The starting design was an 82-residue minibinder against a Streptomycetaceae DNA topoisomerase (ATP-hydrolyzing), possibly a single domain of it.

Target sequence: MIRSRLARWCGSAEKRIRGFANSMATPYGGTHEVGLREGVAAALDAYARRRGLLSAEGPDLDADRIAEGLTAVVSVKLERPEFVGATRGELGNAPVRACVAEAVREHLGTWSEENPEQAAAVVGRILRAEALD

Starting sequence: SKEYDSIEAFNVDASEEAIDELLEEIEKEAKKDKNIFEKLPEKVEEVLKKKGVKNFVIFIKLKSTLPSGEEVKRHPLLVFKQ

Co-folded model of the target and the binder:
Amino acid sequence: MIRSRLARWCGSAEKRIRGFANSMATPYGGTHEVGLREGVAAALDAYARRRGLLSAEGPDLDADRIAEGLTAVVSVKLERPEFVGATRGELGNAPVRACVAEAVREHLGTWSEENPEQAAAVVGRILRAEALD
Amino acid sequence: SKEYDSIEAFNVDASEEAIDELLEEIEKEAKKDKNIFEKLPEKVEEVLKKKGVKNFVIFIKLKSTLPSGEEVKRHPLLVFKQ
């Protein structure tokens, strides 16, 4: 039996993020989960560069290392949920992606400014994991 | 302009097993209670309070309006492994 090694690799990161739309689990993800991932990455990258933990000319933080250290729940309540495909397992509302991403970026960014030691610990773990690659 | 309800962050010393248990409990409760995400801080405290590793748990509660005029309530919970 050939298991997709790519699917297992992506699947382990996805097991730590739980999405919900109108209190229903979205096991195949959707725009709310994409938004959460984008918002976290944007906030951590901005913080790391502003604090000199990443150079302006270097790469962004490794998305896989961010995901390995992140456990998240993202829940959205919508009057008109839209789903992708034949199942209701994936949320498809396009505006939700940016809405969640902006909220996560701003709140995590604010938290990072107000809690610099804790935020540096989060970024530091990611950088240490990247260094062991 | 955006409307912000709250940001809640607390340093909870919790094992990965405790976090997995929390996620499973949230999923079970979501099937039974459409309002579980309004109660999420209480549920997090209930499951995780007794445990300890340096984890950061961030709960974000936010109301926003989509371009369509529809209100969206968002309840991201972020747990960072230290």
């Amino acid at each position: 039996m050939i298991r997709s090694r790519l699917a297992r690799w992506c699947g382990s990161a996805e097991k730590r993020i739980r999405g919900f739309a109108n209190s229903m689990a979205t096991p195949y993800g959707g725009t709310h989960e994409v938004g959460l991932r984008e918002g976290v990455a944007a906030a951590l990258d901005a913080y790391a560069r502003r604090r000199g933990l990443l150079s302006a000319e270097g790469p962004d933080l490794d998305a896989d290392r961010i995901a390995e250290g992140l456990t998240a729940v993202v829940s959205v309540k919508l009057e008109r949920p839209e789903f992708v495909g034949a199942t209701r397992g994936e949320l498809g509302n396009a505006p939700v992606r940016a809405c969640v991403a902006e909220a996560v970026r701003e709140h995590l960014g604010t938290w990072s400014e107000e809690n610099p030691e804790q935020a540096a610990a989060v970024v530091g773990r990611i950088l240490r994991a990247e260094a062991l690659d | 302009s955006k409307e912000y309800d709250s940001i809640e962050a607390f340093n909870v010393d919790a094992s990965e097993e405790a976090i997995d248990e929390l996620l499973e409990e949230i999923e079970k409760e979501a099937k039974k209670d459409k309002n579980i995400f309004e109660k999420l801080p209480e549920k997090v405290e209930e499951v995780l309070k007794k445990k300890g590793v340096k984890n950061f748990v961030i709960f974000i509660k936010l109301k926003s309006t989509l371009p369509s005029g529809e209100e969206v309530k968002r309840h991201p919970l972020l747990v960072f492994k230290q």

All structures and mutation effects were computed, not measured. The binder's third strand paired with the target backbone, with K73, H75, L77, V79 and K81 hydrogen-bonded to target K77, S75, V73, T71 and G69, respectively. The binder's helices covered target R16, R18 and F20, while its sheet rested against target helices bearing V40, H107, W111 and V122. This design was the first parent sequence.

## Variant 1: E16K and L23Y

Together, E16K and L23Y seemed to hurt predicted binding. In the binder's first helix, E16 had formed a salt bridge with target R16, and L23 had lain against target R18 and T71. The variant could not be placed reliably, so charge repulsion and crowding remained only possible causes.

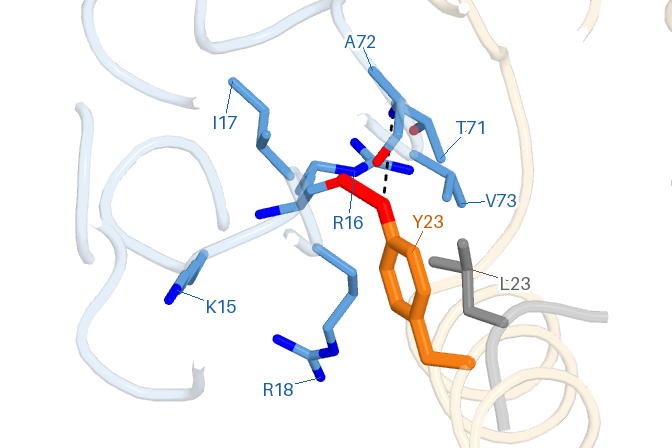
L23Y near target R16, R18 and T71, with the old side chain gray, the new one orange and target residues blue. Here and below, any dashes link polar atoms that lie close in one sampled model; the text counts only contacts that most of the models share.

## Variant 2: L23Q and Q82Y

Affinity with L23Q and Q82Y was estimated to be lower than that of the parent sequence. Binder Q82 had only grazed target A121 and R125, whereas L23 sat in the interface. A polar glutamine may have suited that packing site poorly, but no dependable complex emerged and neither mutation was isolated.

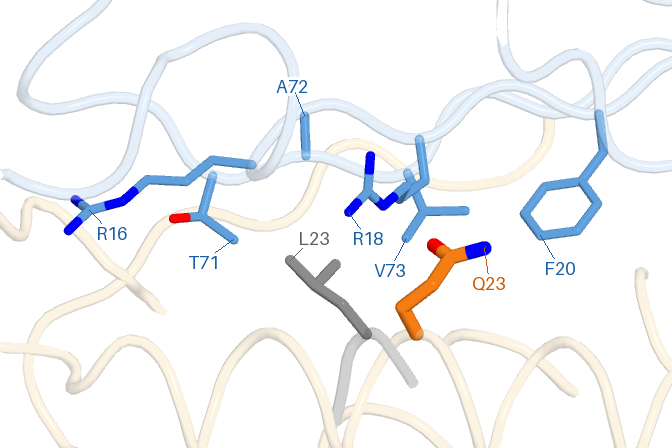
L23Q beside target R18, F20 and T71.

## Variant 3: L66Y

With L66Y in place, the target was predicted to be engaged about as well as before. On the binder's second strand, leucine had touched target P95 and C99. Tyrosine kept P95 and exchanged C99 for target L78 and V96, apparently an even trade.

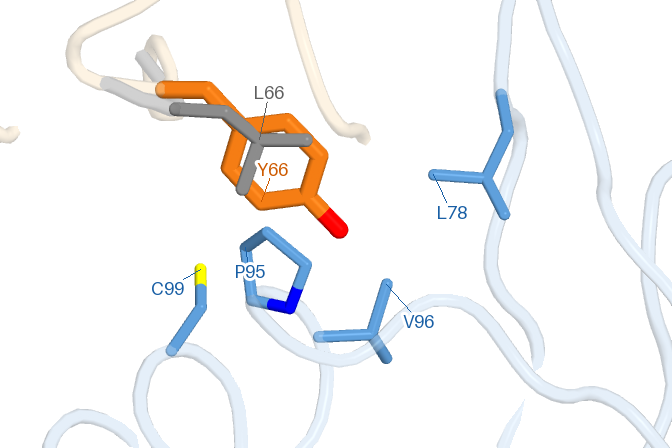
L66Y among target L78, P95, V96 and C99.

## Variant 4: N35S and L77Y

The modelled interaction lost strength with N35S and L77Y. Binder loop residue N35 had only brushed target K77, while L77 met target V73 through both backbone and side chain. The new arrangement was too uncertain to explain the loss.

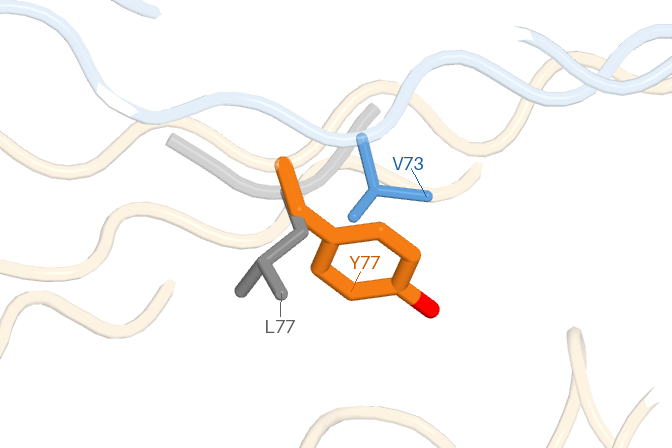
L77Y next to target V73.

## Variant 5: L77W and F80Y

Predicted binding strength with L77W and F80Y seemed level with the parent sequence. Binder W77 kept its contacts with target V73 and added A72. Y80 had no stable contact, where phenylalanine had nestled among target V40, L70, L108 and V122. That nonpolar pocket may disfavor a hydroxyl, with one mutation perhaps offsetting the other.

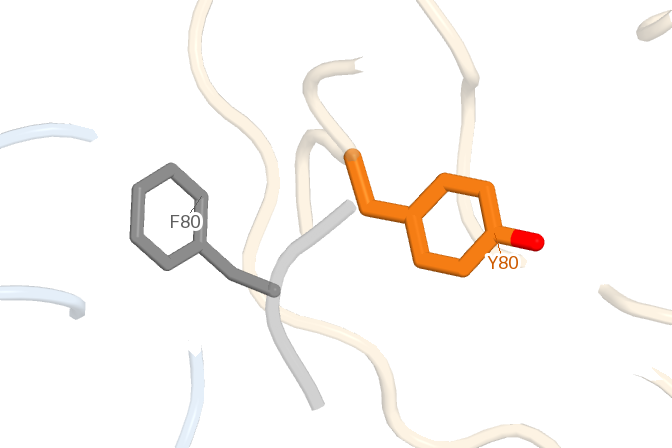
F80Y, with the old binder laid onto the new pose and no target residue near enough to draw.

## Variant 6: Y4R and D20P

Y4R with D20P made no appreciable change in computed binding. Binder position 4 lacked a lasting contact either way. Proline removed a salt bridge to target R16, which suggested that the bridge was dispensable, although binder L78 also gained contact with target L108.

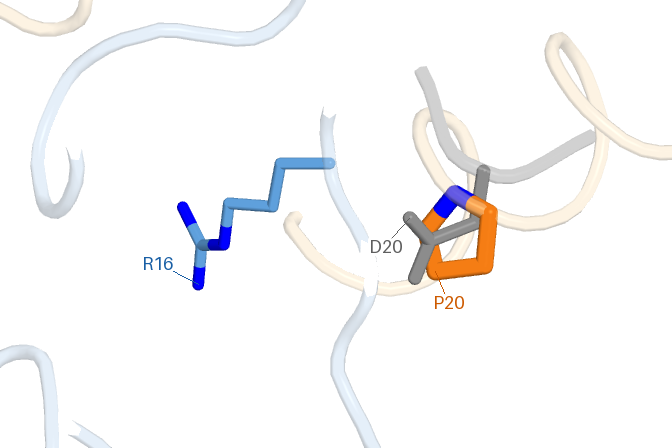
D20P beside target R16.

## Variant 7: F37Y

F37Y appeared to hurt predicted binding. From the binder's second helix, phenylalanine had fitted against target F20, S23, V73 and S75. The added hydroxyl may have been crowded or costly to bury, though there was no trustworthy structure to confirm this.

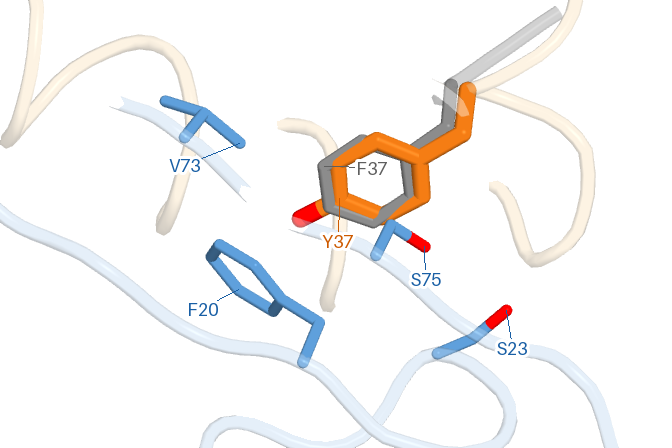
F37Y among target F20, S23, V73 and S75.

## Variant 8: K73Q and V79I

Affinity with K73Q and V79I was estimated to be far higher, and this variant replaced the starting design as the parent sequence. Both positions kept their backbone bonds, and I79 still lay against target T71. Binder L78 gained target L108, F80 gained target L44, K81 neared the like-charged target R125, and A9 eased off target W111. Isoleucine may have filled space better, or glutamine relieved repulsion near target K77; the pair left the credit undivided.

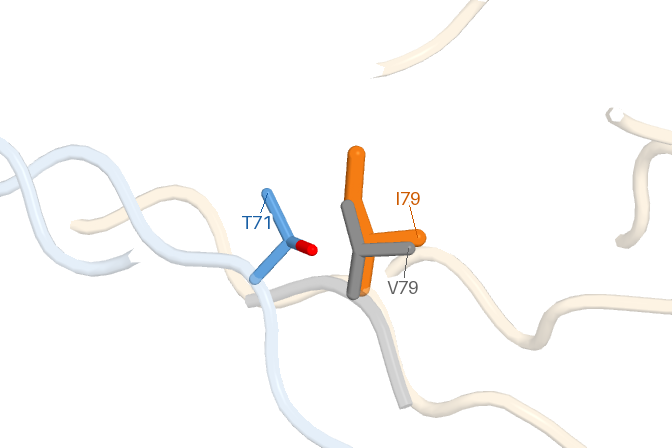
V79I against target T71.

## Variant 9: I79L

With I79L in place, predicted engagement of the target was far worse. Leucine retained both kinds of contact with target T71, but binder F37, L40 and F56 lost target S23, V73 and A121, respectively, while V72 gained target V76. This strand position may prefer a beta-branched side chain, as in valine and isoleucine.

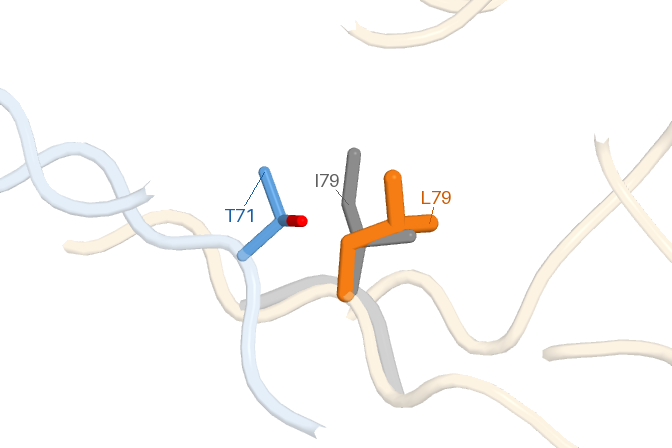
I79L against target T71.

## Variant 10: A9W

The modelled interaction of the A9W variant lost much of its strength. On the binder's first strand, alanine had scarcely reached target W111. Tryptophan met both W111 and N115, but binder F80 lost target L44. The bulky ring may have shifted how the sheet sat.

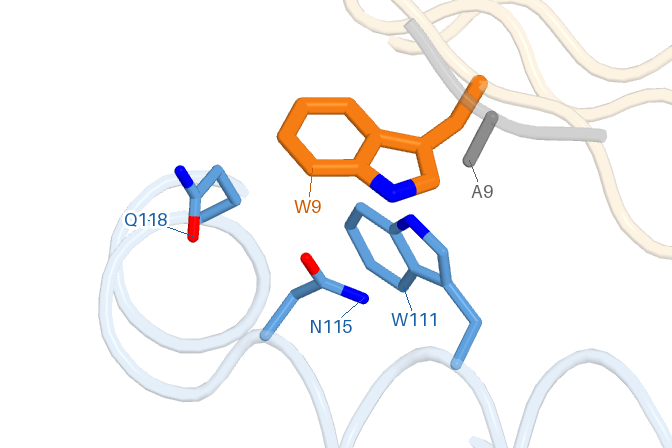
A9W near target W111, N115 and Q118.

## Variant 11: K81Y

Predicted binding strength for K81Y seemed far lower than for the parent sequence. Tyrosine kept the contacts with target G69 but lost lysine's packing against target R125, and binder F80 lost target L44. The flexible lysine's fit apparently mattered more than the repulsion from its charge.

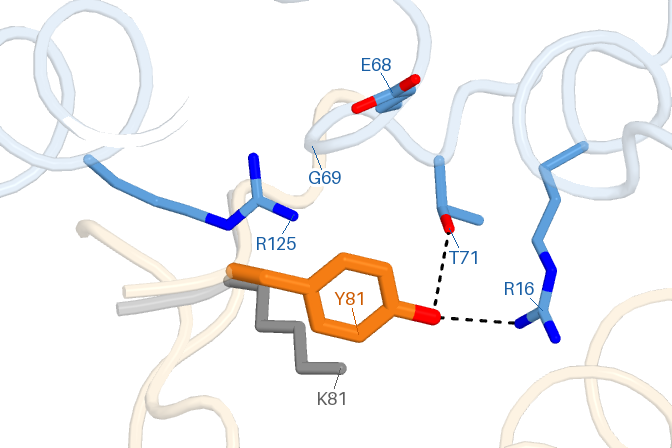
K81Y near target E68, G69 and R125.

## Variant 12: H75R and L77Y

H75R with L77Y gave a far worse predicted binder. The backbone bonds to target S75 and V73 survived, but binder K34 lost its hydrogen bond to target K77, and F56 lost target A121. Both variants carrying L77Y had now fared worse, which cast suspicion on it without isolating it.

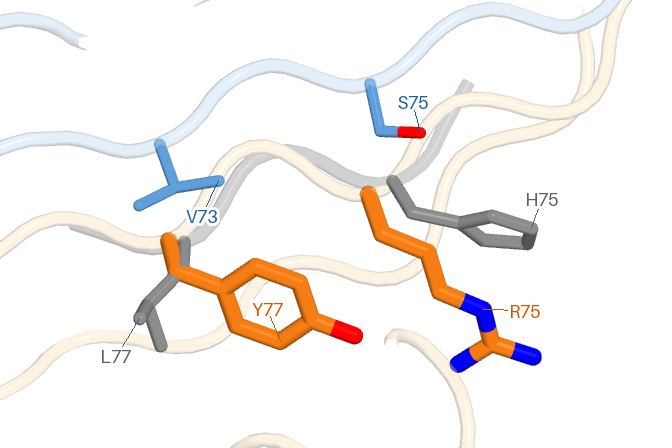
H75R and L77Y beside target S75 and V73.

## Variant 13: P76I

P76I seemed to help predicted binding and was carried into the parent sequence. Both side chains touched target V104. Binder K2 gained a salt bridge with target E106, while V72 lost target L78 and F80 lost target L44. These shifts did not clearly explain the gain, but isoleucine probably suited the pairing strand better than proline, which restricts the backbone and lacks an amide hydrogen.

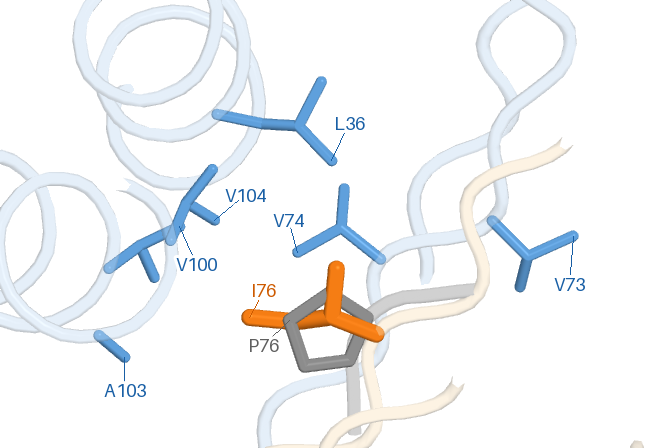
P76I among target L36, V74, V100 and V104.

## Variant 14: D5S and K34P

Affinity with D5S and K34P was estimated to be close to that of the parent sequence. Binder D5 had hydrogen-bonded to target H107, and K34 to target K77. Their replacements made only glancing contact, so neither bond looked essential.

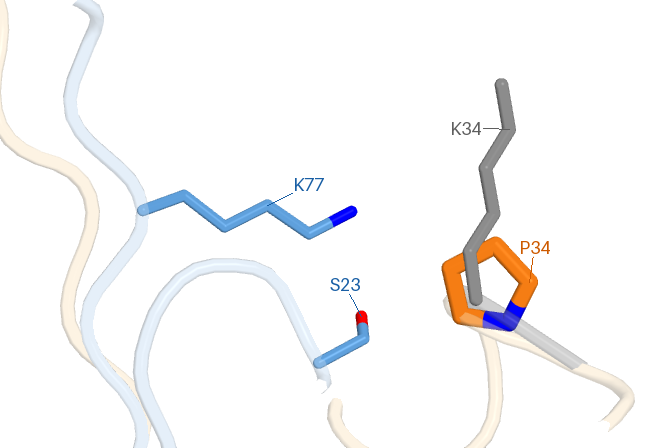
K34P near target S23 and K77.

## Variant 15: I7N

With I7N in place, the target was engaged about equally well in the prediction. Asparagine stayed against target H107 and added a hydrogen bond to it, while binder K2 lost its bridge to target E106. The histidine apparently accepted a polar or nonpolar neighbor.

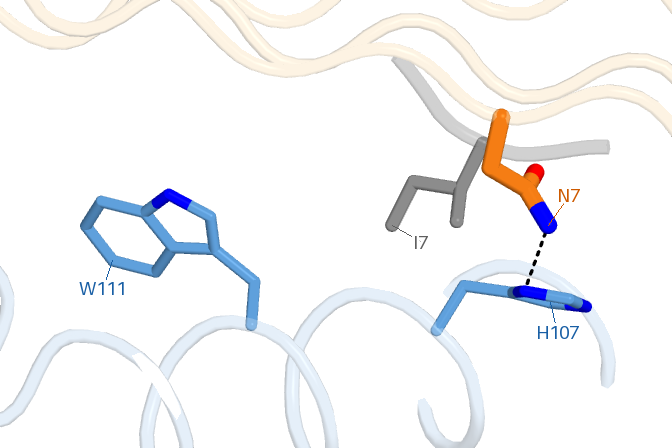
I7N beside target H107 and W111.

## Variant 16: L66F

The L66F variant kept the modelled interaction strength of the parent sequence. Phenylalanine retained target P95 and C99 and added V96. As with tyrosine, a ring here brought no evident advantage.

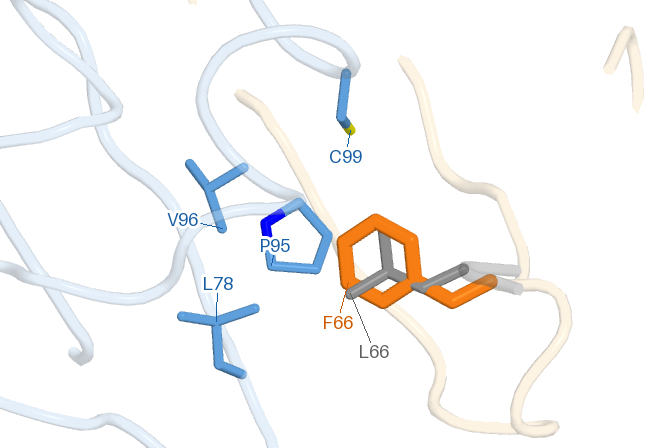
L66F among target L78, P95, V96 and C99.

## Variant 17: K2T

Computed binding strength for K2T seemed level with the parent sequence. Threonine gave up the salt bridge to target E106 and found no other regular partner. Competition from water may have left that ion pair worth little.

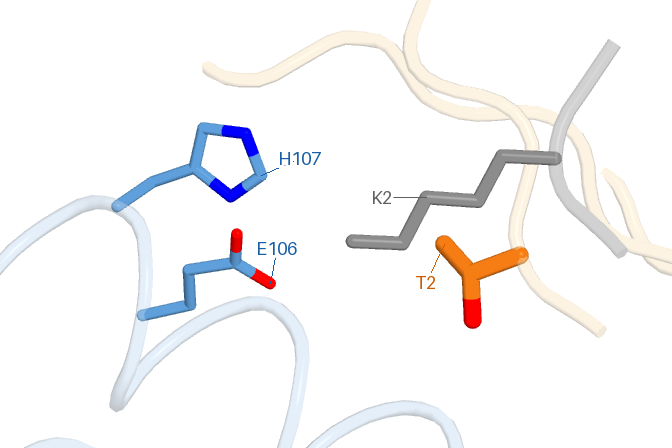
K2T near target E106 and H107.

## Variant 18: F56L

F56L brought no real change in predicted binding. Leucine kept target W111 but no longer reached Q118, A121 or V122. New contacts may have compensated, as binder I7 and A9 met target W111 and N11 hydrogen-bonded to target Q118.

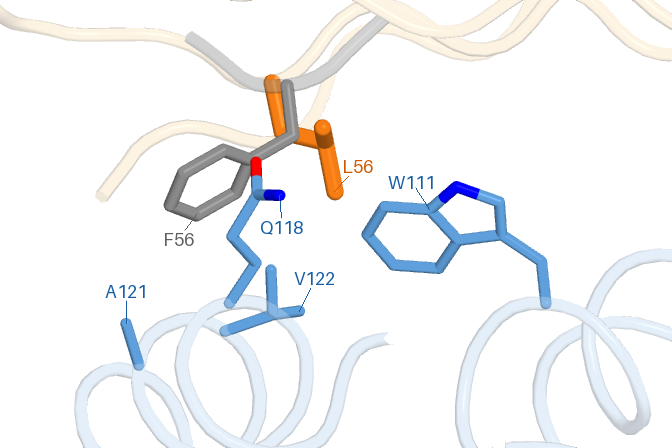
F56L near target W111, Q118, A121 and V122.

## Final design

The best design was variant 13, carrying K73Q, P76I and V79I. Its interface was modelled with confidence, and it was predicted to bind far better than the start.

Final sequence: SKEYDSIEAFNVDASEEAIDELLEEIEKEAKKDKNIFEKLPEKVEEVLKKKGVKNFVIFIKLKSTLPSGEEVQRHILLIFKQ

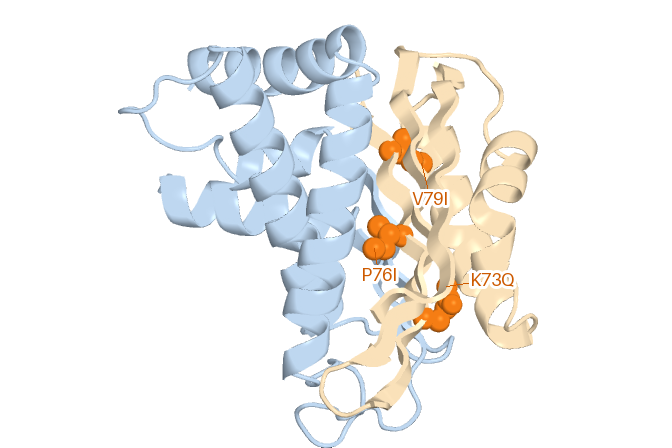
The final complex, with the target pale blue, the binder pale orange and side chains changed from the start as orange spheres.

## What the target wants

The predictions favored a binder strand paired along target G69 to K77 and flanked by hydrophobic packing. On that strand they preferred isoleucine over proline at 76, isoleucine over leucine at 79, and lysine over tyrosine at 81. Glutamine at 73 was favored together with I79. Binder L78 and F80 covered the nonpolar patch around target V40, L70 and L108, while L23 and F37 seated the helices near target R18 and F20.

The predictions argued against tryptophan at binder position 9 and tyrosine at 37, and, less certainly because those mutations came in pairs, against tyrosine at 77 or replacing L23. Binder positions 2, 5, 7, 20, 34, 56 and 66 tolerated the substitutions tried. Overall, strand-friendly side chains of the proper shape appeared to matter more than added bulk or peripheral polar bonds.